# Antibody variants against a Streptomyces DUF4873 domain-containing protein

Target sequence: MTERFTYSGSATIGGVQLPNVRLQENAPDGGLRSWEGSARFSASDTPEGFPGDLEGPQSVLIELPDGRTGQVLVTSIGFNGAHWSVGLLGTGPAPK

Starting antibody Fv, numbered sequentially along each chain: VH: EVTLKESGPALVKPTQTLTLTCTFSGFSLSTTDYLIGWIRQPPGKALEWLANILWDDDKHYNPSLKNRLTISKDTSKNQVVLTMTNMDPVDTATYYCARGDFDNEIVWGQGTMVTVSS VL: DIQMTQSPSSLSASVGDRVTITCLASEDIKKVVAWYQQKPGKAPKLLIYAAKYLQSGVPSRFSGSGSGTDYTLTISSLQPEDFATYYCQQSPSSSWTFGGGTKVEIK

Computed backbone of the complex, before any changes:
Amino acid sequence: MTERFTYSGSATIGGVQLPNVRLQENAPDGGLRSWEGSARFSASDTPEGFPGDLEGPQSVLIELPDGRTGQVLVTSIGFNGAHWSVGLLGTGPAPK
Amino acid sequence: EVTLKESGPALVKPTQTLTLTCTFSGFSLSTTDYLIGWIRQPPGKALEWLANILWDDDKHYNPSLKNRLTISKDTSKNQVVLTMTNMDPVDTATYYCARGDFDNEIVWGQGTMVTVSS
Amino acid sequence: DIQMTQSPSSLSASVGDRVTITCLASEDIKKVVAWYQQKPGKAPKLLIYAAKYLQSGVPSRFSGSGSGTDYTLTISSLQPEDFATYYCQQSPSSSWTFGGGTKVEIK
């Protein structure tokens, strides 16, 4: 299997629906497959419940609109004065 | 280390146009995901936001002042420029520029005092 | 346009005191609130972003809390270097609004 997982759209992360989530799988040179992603959205699109307790050492559930699921760590939450940026690191199989 | 320096005239006469320049060091306007803002503070008074410009040239202005303000960036000079038309003595203030990015670093310049008088 | 009402406008406190400063927004600002410290003759310094996250290098005696329209900055044990003016700032749109400031003075 050489097909790489990617996703772009909304996703529910730790019970919080985030817009503009991008996920991708990395598999350099046939090594261990990993996946990671981010969410980026304007302050005016701040979801209800965000940021909550999303950033932390525990993996949380990520749910895609089509029912695919996975586990992610929220590695960072930043704000540049107008936009949010959320870092995501897959901690189990990619939601394929 | 990112630093910002405001420059412009210390004295402006009423009705003149003020032009302020923010020059960046340790950071390039050709990068992405930043916001540059201008804020002023009259002596002894609160901070007042003036304008923001984002890396993609999206611009936002204080609604009460928007007819007087123009913000732009000159990537080749690594500068952001603010102009404010029809200056009045009530516009006397320290003017600051500030930069935000997603690494949660907000850096302000030292500010430049602008006095508007005859 | 969103208004920020900051209170108190000033307070007097002693070293070691717990200090609480509040900001009320005219509408729900979804925790998109920053807190700044400003000393005379200096530019403001960011303390807290997103209502509760501490900026790098800021002492842990500073904390932020709140939701909806009500937000609070707390200094758990006031130190001599904390005598300054504090401002809240909202940015749920790309437009910013500052509170009127709170001057913290030595009693």

All structures and binding outcomes here are computed predictions, not measurements.

## VH CDR3 and the target's strands

Does VH L54Y/F102T with VL Y53F make this Fv a better predicted binder? No, a worse one. In the starting design, VH Phe102 lies against target Arg40, Phe79, Asn80, His83, Trp84 and Ser85, while VH Leu54 meets target Ala82 and VL Tyr53 meets target Pro51. The variant cannot be placed reliably on the target. Threonine probably covers less of that broad patch than the ring does, but any of the mutations could contribute.

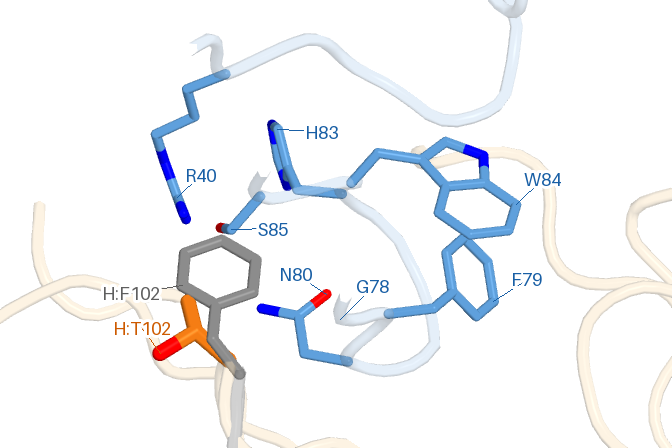
VH F102T beside target Arg40, Phe79 and Trp84, with the old side chain gray, the new one orange and target residues blue. These views use one predicted model apiece and draw its polar contacts as dashes; the text goes by what most predictions agree on, which may be fewer bonds.

Is predicted binding lower or higher after VH F102Q alone? Lower. No dependable binding orientation emerges, and this time the loss belongs to a single position. Flexible, neutral glutamine seems to give up the ring's packing around target Phe79 and Trp84 without supplying anything in return.

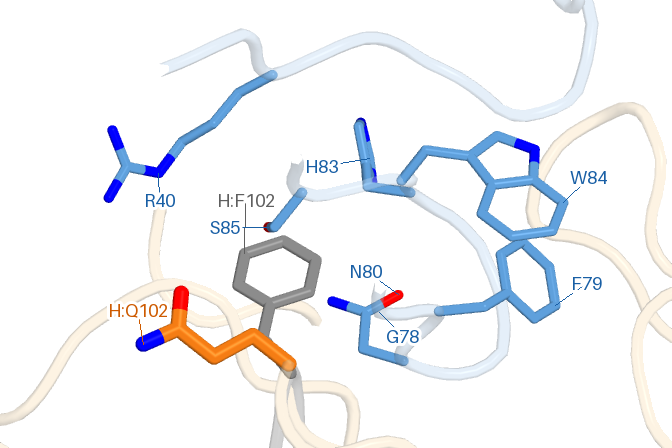
VH F102Q among target Arg40, Phe79, His83 and Trp84.

Is the VH W55Q/F102N variant expected to bind worse than the starting design? Yes, worse. It removes both the VH Phe102 ring and the VH Trp55 ring, which rests on target His83. Where the smaller amides would sit is uncertain, but lost aromatic packing is a plausible cause. The starting sequence remains the working design.

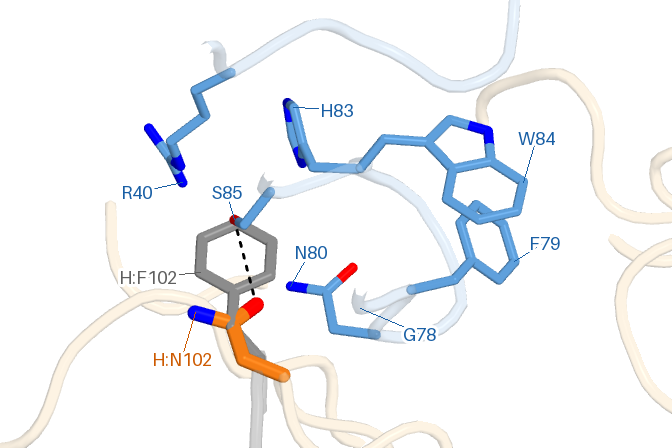
VH F102N with target Arg40, Phe79, His83 and Ser85.

If VH D33Q/F102D/I106F were made, would you expect a stronger or weaker binder? Stronger, in the prediction. In CDR1, VH Gln33 replaces a salt bridge to target Arg40 with a hydrogen bond and packing, and keeps its backbone hydrogen bond to target Asn80. VH Asp102 only grazes the target. VH Phe106, however, settles against target Asn80 and Gly81, where isoleucine had no lasting contact.

Elsewhere, VH Leu35 reaches target Asn80, VH Leu54 reaches target His83, and VL Lys30 bonds to the backbone of target Ser44. VL Lys31 leaves target Pro51, and VL Lys52 loses its bond to target Gly52. New loop contacts may offset the missing ring, and an acid may suit the surroundings of target Arg40 better than a neutral polar group, but no mutation can take sole credit. This variant becomes the working design.

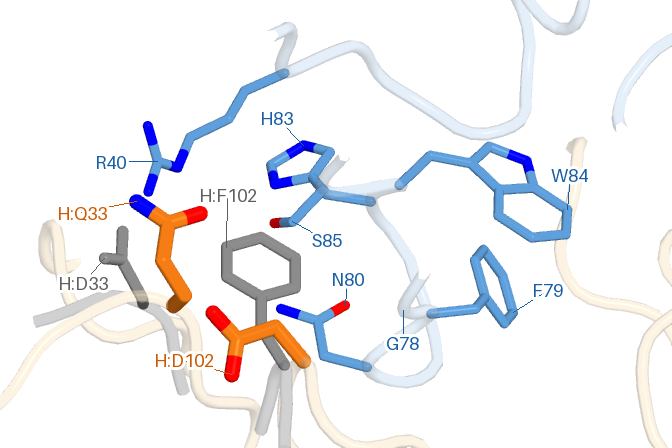
VH F102D and D33Q near target Arg40, Phe79, Asn80 and Ser85.

## The target loops around Ser44 and Gly81

Does VL K30H improve predicted binding? No, it makes it far worse. VL Lys30, in CDR1, hydrogen-bonds to the backbone of target Ser44 and lies along target Thr46. With histidine, the complex has no trustworthy arrangement. A shorter, mostly uncharged ring probably cannot reproduce the reach of lysine's amine.

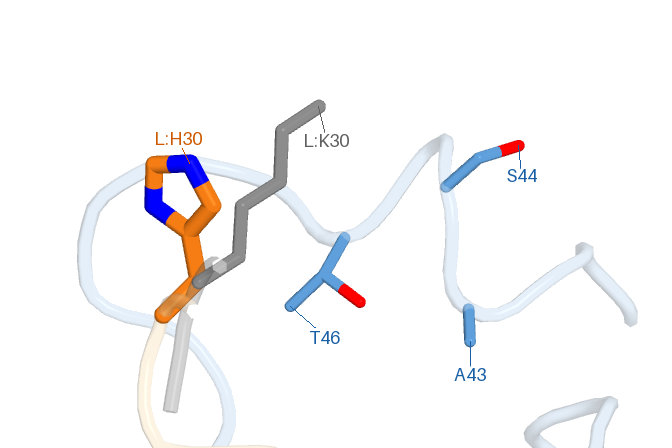
VL K30H next to target Ala43, Ser44 and Thr46.

Is modelled binding lower or higher after VH L35Y/G100R with VL S91R? Much lower. In the working design, VH Leu35 fits against target Asn80, Gly81 and Ala82, and VH Gly100 skims target Asn80. VL Ser91 touches target Phe79 and bonds to the backbone of target Gly81. Every replacement adds bulk around the same loop, which suggests crowding, although no reliable structure shows it.

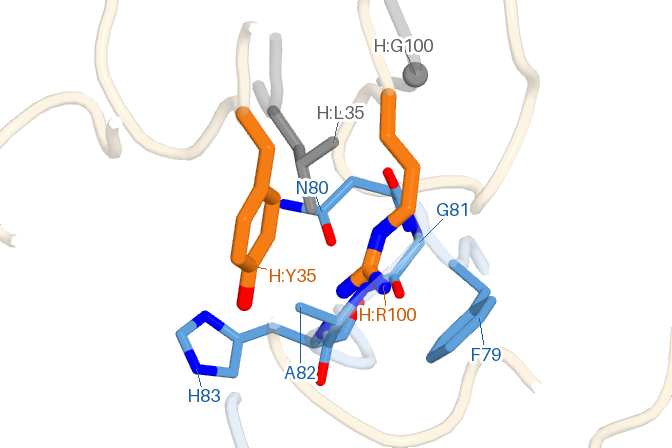
VH L35Y/G100R laid onto the working design's pose, beside target Phe79 through His83.

Is the VH G100T variant predicted to bind worse than the working design? Yes, far worse. VH Gly100, in CDR3, makes only glancing contact with target Asn80, yet threonine leaves the Fv without a clear placement. So slight a contact does not explain the loss. Glycine may provide clearance, or allow a backbone shape that a branched residue resists.

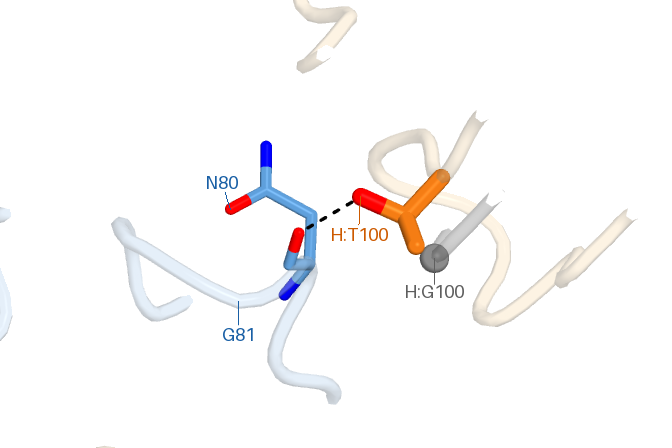
VH G100T beside target Asn80 and Gly81.

With VH F106Y, would you call the modelled binder stronger or weaker? Neither; it is comparable. VH Phe106 rests on target Asn80 and Gly81. Tyrosine keeps the Gly81 contact and adds hydrogen bonds to the backbone of target Phe79 and Gly81, but its Asn80 packing goes, as does that of VL Pro92 on target Ala43. The gains may just balance these losses and the cost of taking a hydroxyl out of water. The working design keeps phenylalanine.

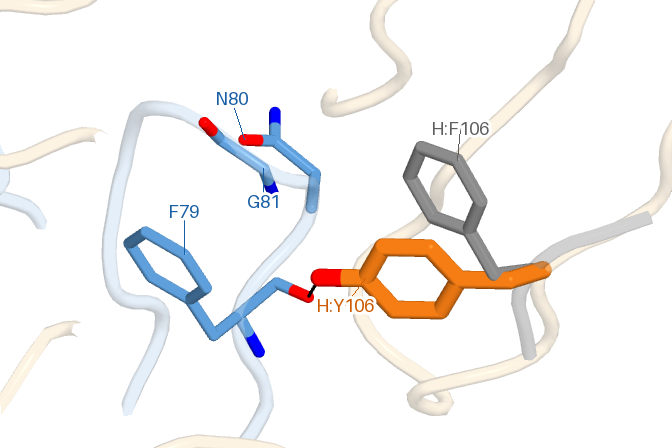
VH F106Y with target Phe79, Asn80 and Gly81.

Does VH G100N with VL V32I give a better predicted binder? No, a much worse one. VL Val32, in CDR1, sits against target Thr46 and Phe79, where even an extra carbon might be awkward. The variant's contacts cannot be read with confidence, however, and replacing VH Gly100 could account for the loss by itself, as it does with threonine.

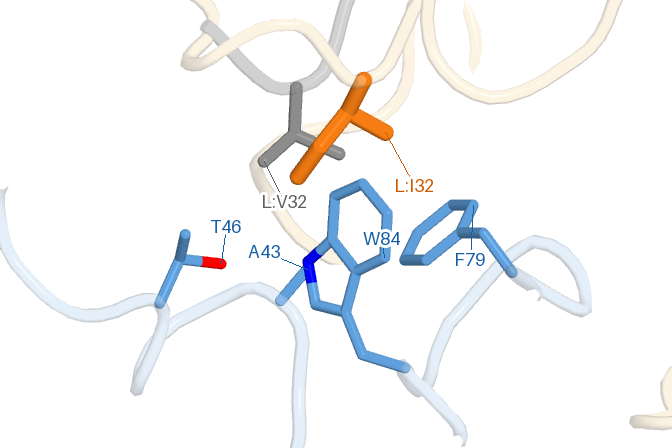
VL V32I among target Ala43, Thr46, Phe79 and Trp84.

Is computed binding lower or higher after VH L35F? Far lower. VH Leu35 covers target Asn80, Gly81 and Ala82, and phenylalanine yields no convincing complex. Both side chains are hydrophobic, so shape is the likely issue: a larger, rigid ring may not fit where leucine closely follows the loop.

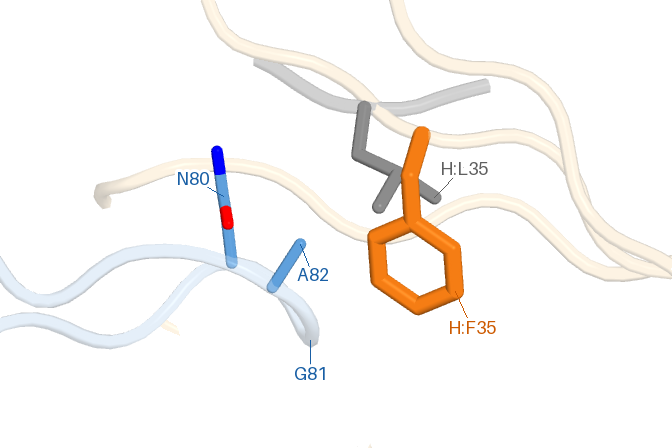
VH L35F beside target Asn80, Gly81 and Ala82.

Is the VH L35Y/N104V variant expected to be worse than the working design? Yes, by a wide margin. It again puts a ring in place of VH Leu35. It also removes VH Asn104, which hydrogen-bonds to the strand backbone at target Ile77 and Phe79 and lies over target Gly78. Valine's side chain cannot make such bonds. Either change could explain why the Fv finds no settled position.

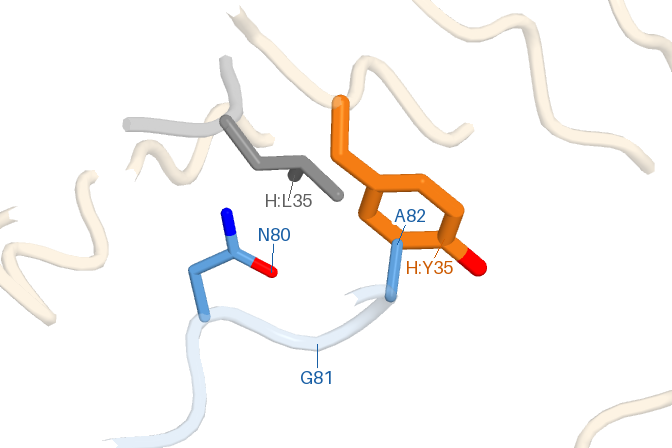
VH L35Y with target Asn80, Gly81 and Ala82.

If VL K30Y/Y53L were made, would the predicted binder be stronger or weaker? Much weaker. VL Lys30 holds target Ser44 and Thr46, while VL Tyr53, in CDR2, leans on target Pro51 and bonds to the backbone of target Gly52. The new contacts are uncertain. Losing the amine and the hydroxyl plausibly loosens both target loops, though their shares cannot be separated.

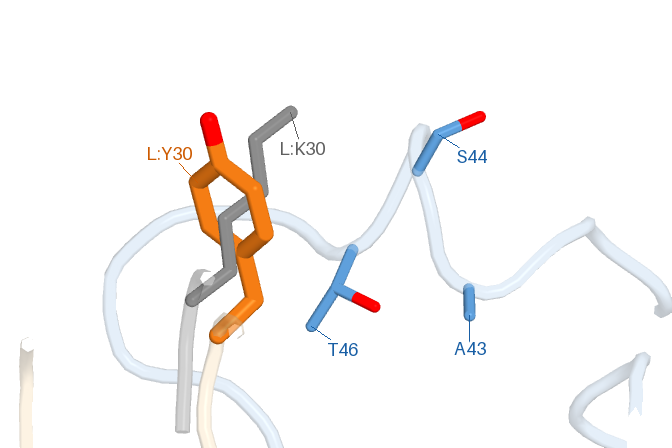
VL K30Y near target Ala43, Ser44 and Thr46.

## The CDR3 loops and their neighbours

Does VH G100Q/D101N/D102Y improve modelled binding? No, it is far worse. All three original residues touch the target only lightly, around Asn80, and the variant has no reliable docking geometry. It removes two negative charges and adds bulk, but losing VH Gly100 may be enough, so it says little about tyrosine at VH 102.

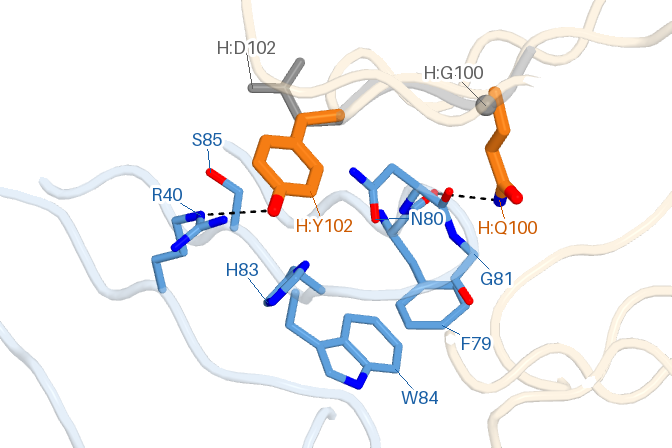
VH D102Y and G100Q near target Arg40, Phe79, Asn80 and Ser85.

Is predicted binding lower or higher after VL P92V? Much higher. VL Pro92, in CDR3, rests on target Ala43, whereas valine forms a backbone-to-backbone hydrogen bond with target Ser44. Across the interface, VH Asp102 gains a hydrogen bond to target Ser85, and VH Leu54 eases away from target His83. Proline makes a backbone bond to Ser44 in the starting design, so the bond is not unique to valine, which may simply position the loop better in this setting. The working design takes on VL Val92.

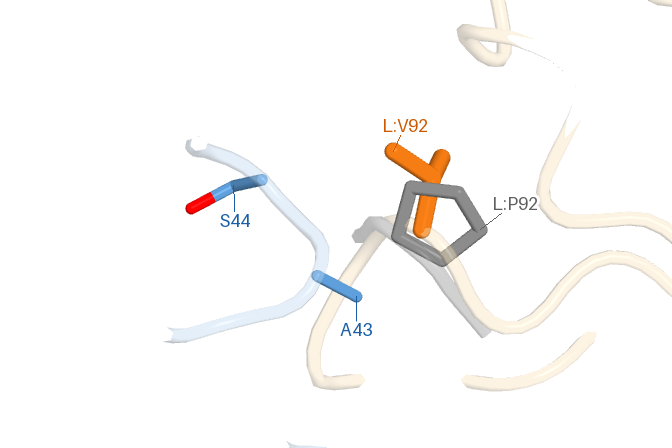
VL P92V beside target Ala43 and Ser44.

Is VH L54N with VL V92G predicted to bind worse than this working design? Yes, far worse. In CDR2, VH Asn54 gains a hydrogen bond to target His83, which leucine only brushes. But VL Gly92 loses the backbone bond to target Ser44, and VH Asp102 loses its bond to target Ser85. Glycine may leave the VL loop too flexible, although the VH mutation could also be costly.

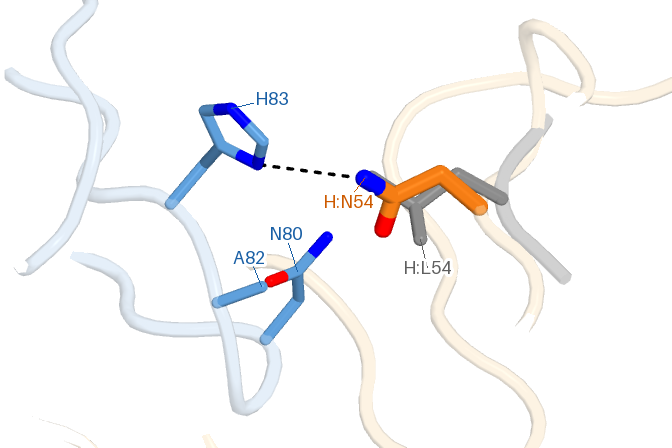
VH L54N with target Asn80, Ala82 and His83.

Would you expect VH L35Q with VL S91L to give a stronger or weaker binder? Far weaker, as modelled. Glutamine puts a polar amide where VH Leu35 covers target Asn80 through Ala82, and leucine adds bulk where VL Ser91 meets target Phe79. No credible arrangement results, so poorer packing and crowding remain possible explanations only.

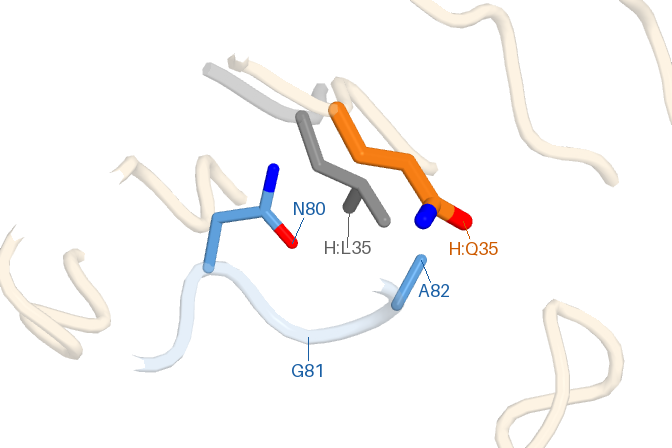
VH L35Q laid onto the working design's pose, beside target Asn80, Gly81 and Ala82.

Does VH Q33G/D101H make the Fv a better predicted binder? Yes, it does. VH Gly33 gives up side-chain contact with target Arg40 but keeps the backbone hydrogen bond to target Asn80. VH His101, like the aspartate before it, scarcely meets target Phe79 and Asn80. The gains lie elsewhere: VH Trp55 now rests on target Arg40 and His83, and VH Leu54 returns to His83, although VH Asp102 loses its hydrogen bond to target Ser85. Trimming VH 33 may let CDR2 move closer, but neither mutation is tested alone. Both are carried forward.

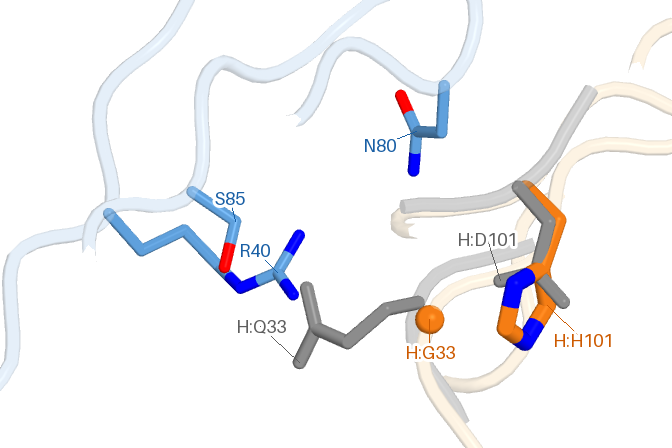
VH Q33G/D101H with target Arg40, Asn80 and Ser85.

## The whole interface

The best design overall carries VH D33G/D101H/F102D/I106F and VL P92V. It is predicted to bind far better than the start, and its interface is modelled with confidence.

Final sequence: VH: EVTLKESGPALVKPTQTLTLTCTFSGFSLSTTGYLIGWIRQPPGKALEWLANILWDDDKHYNPSLKNRLTISKDTSKNQVVLTMTNMDPVDTATYYCARGHDDNEFVWGQGTMVTVSS VL: DIQMTQSPSSLSASVGDRVTITCLASEDIKKVVAWYQQKPGKAPKLLIYAAKYLQSGVPSRFSGSGSGTDYTLTISSLQPEDFATYYCQQSVSSSWTFGGGTKVEIK

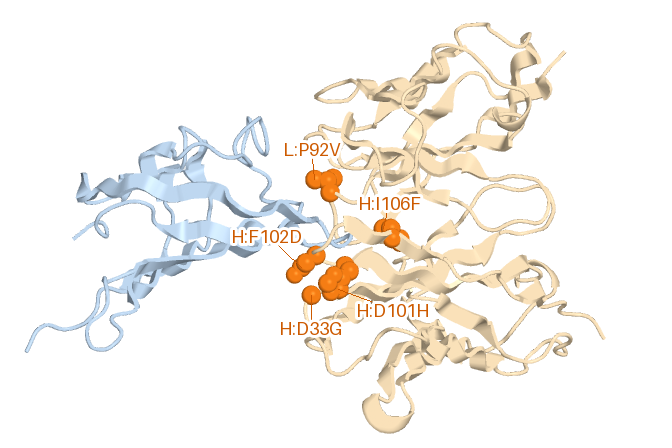
The final complex, with the target pale blue, the binder pale orange and side chains that differ from the start as orange spheres.

The predictions favor a binder that hydrogen-bonds to this target's exposed backbone. VH Asn104 does so at target Ile77 and Phe79, VL Trp96 at target Gly81, VL Tyr53 at target Gly52, and VL Lys30 and Val92 at target Ser44. Single mutations support lysine over histidine at VL 30 and valine over proline at VL 92. The case for the others rests on contacts or combined mutations.

Around target Phe79 through Ala82, they favor a close fit: leucine at VH 35, glycine at VH 100 and, less certainly, small residues at VL 32 and 91. Phenylalanine and tyrosine serve about equally at VH 106. Target Arg40 is best met by a salt bridge from VH Asp102 and packing from VH Trp55, as in the final design, where VH 33 contributes through its backbone alone.

The changes to avoid, on these predictions, are rings at VH 35, side chains at VH 100, neutral polar replacements for phenylalanine at VH 102, loss of the lysine at VL 30 and, probably, glycine at VL 92.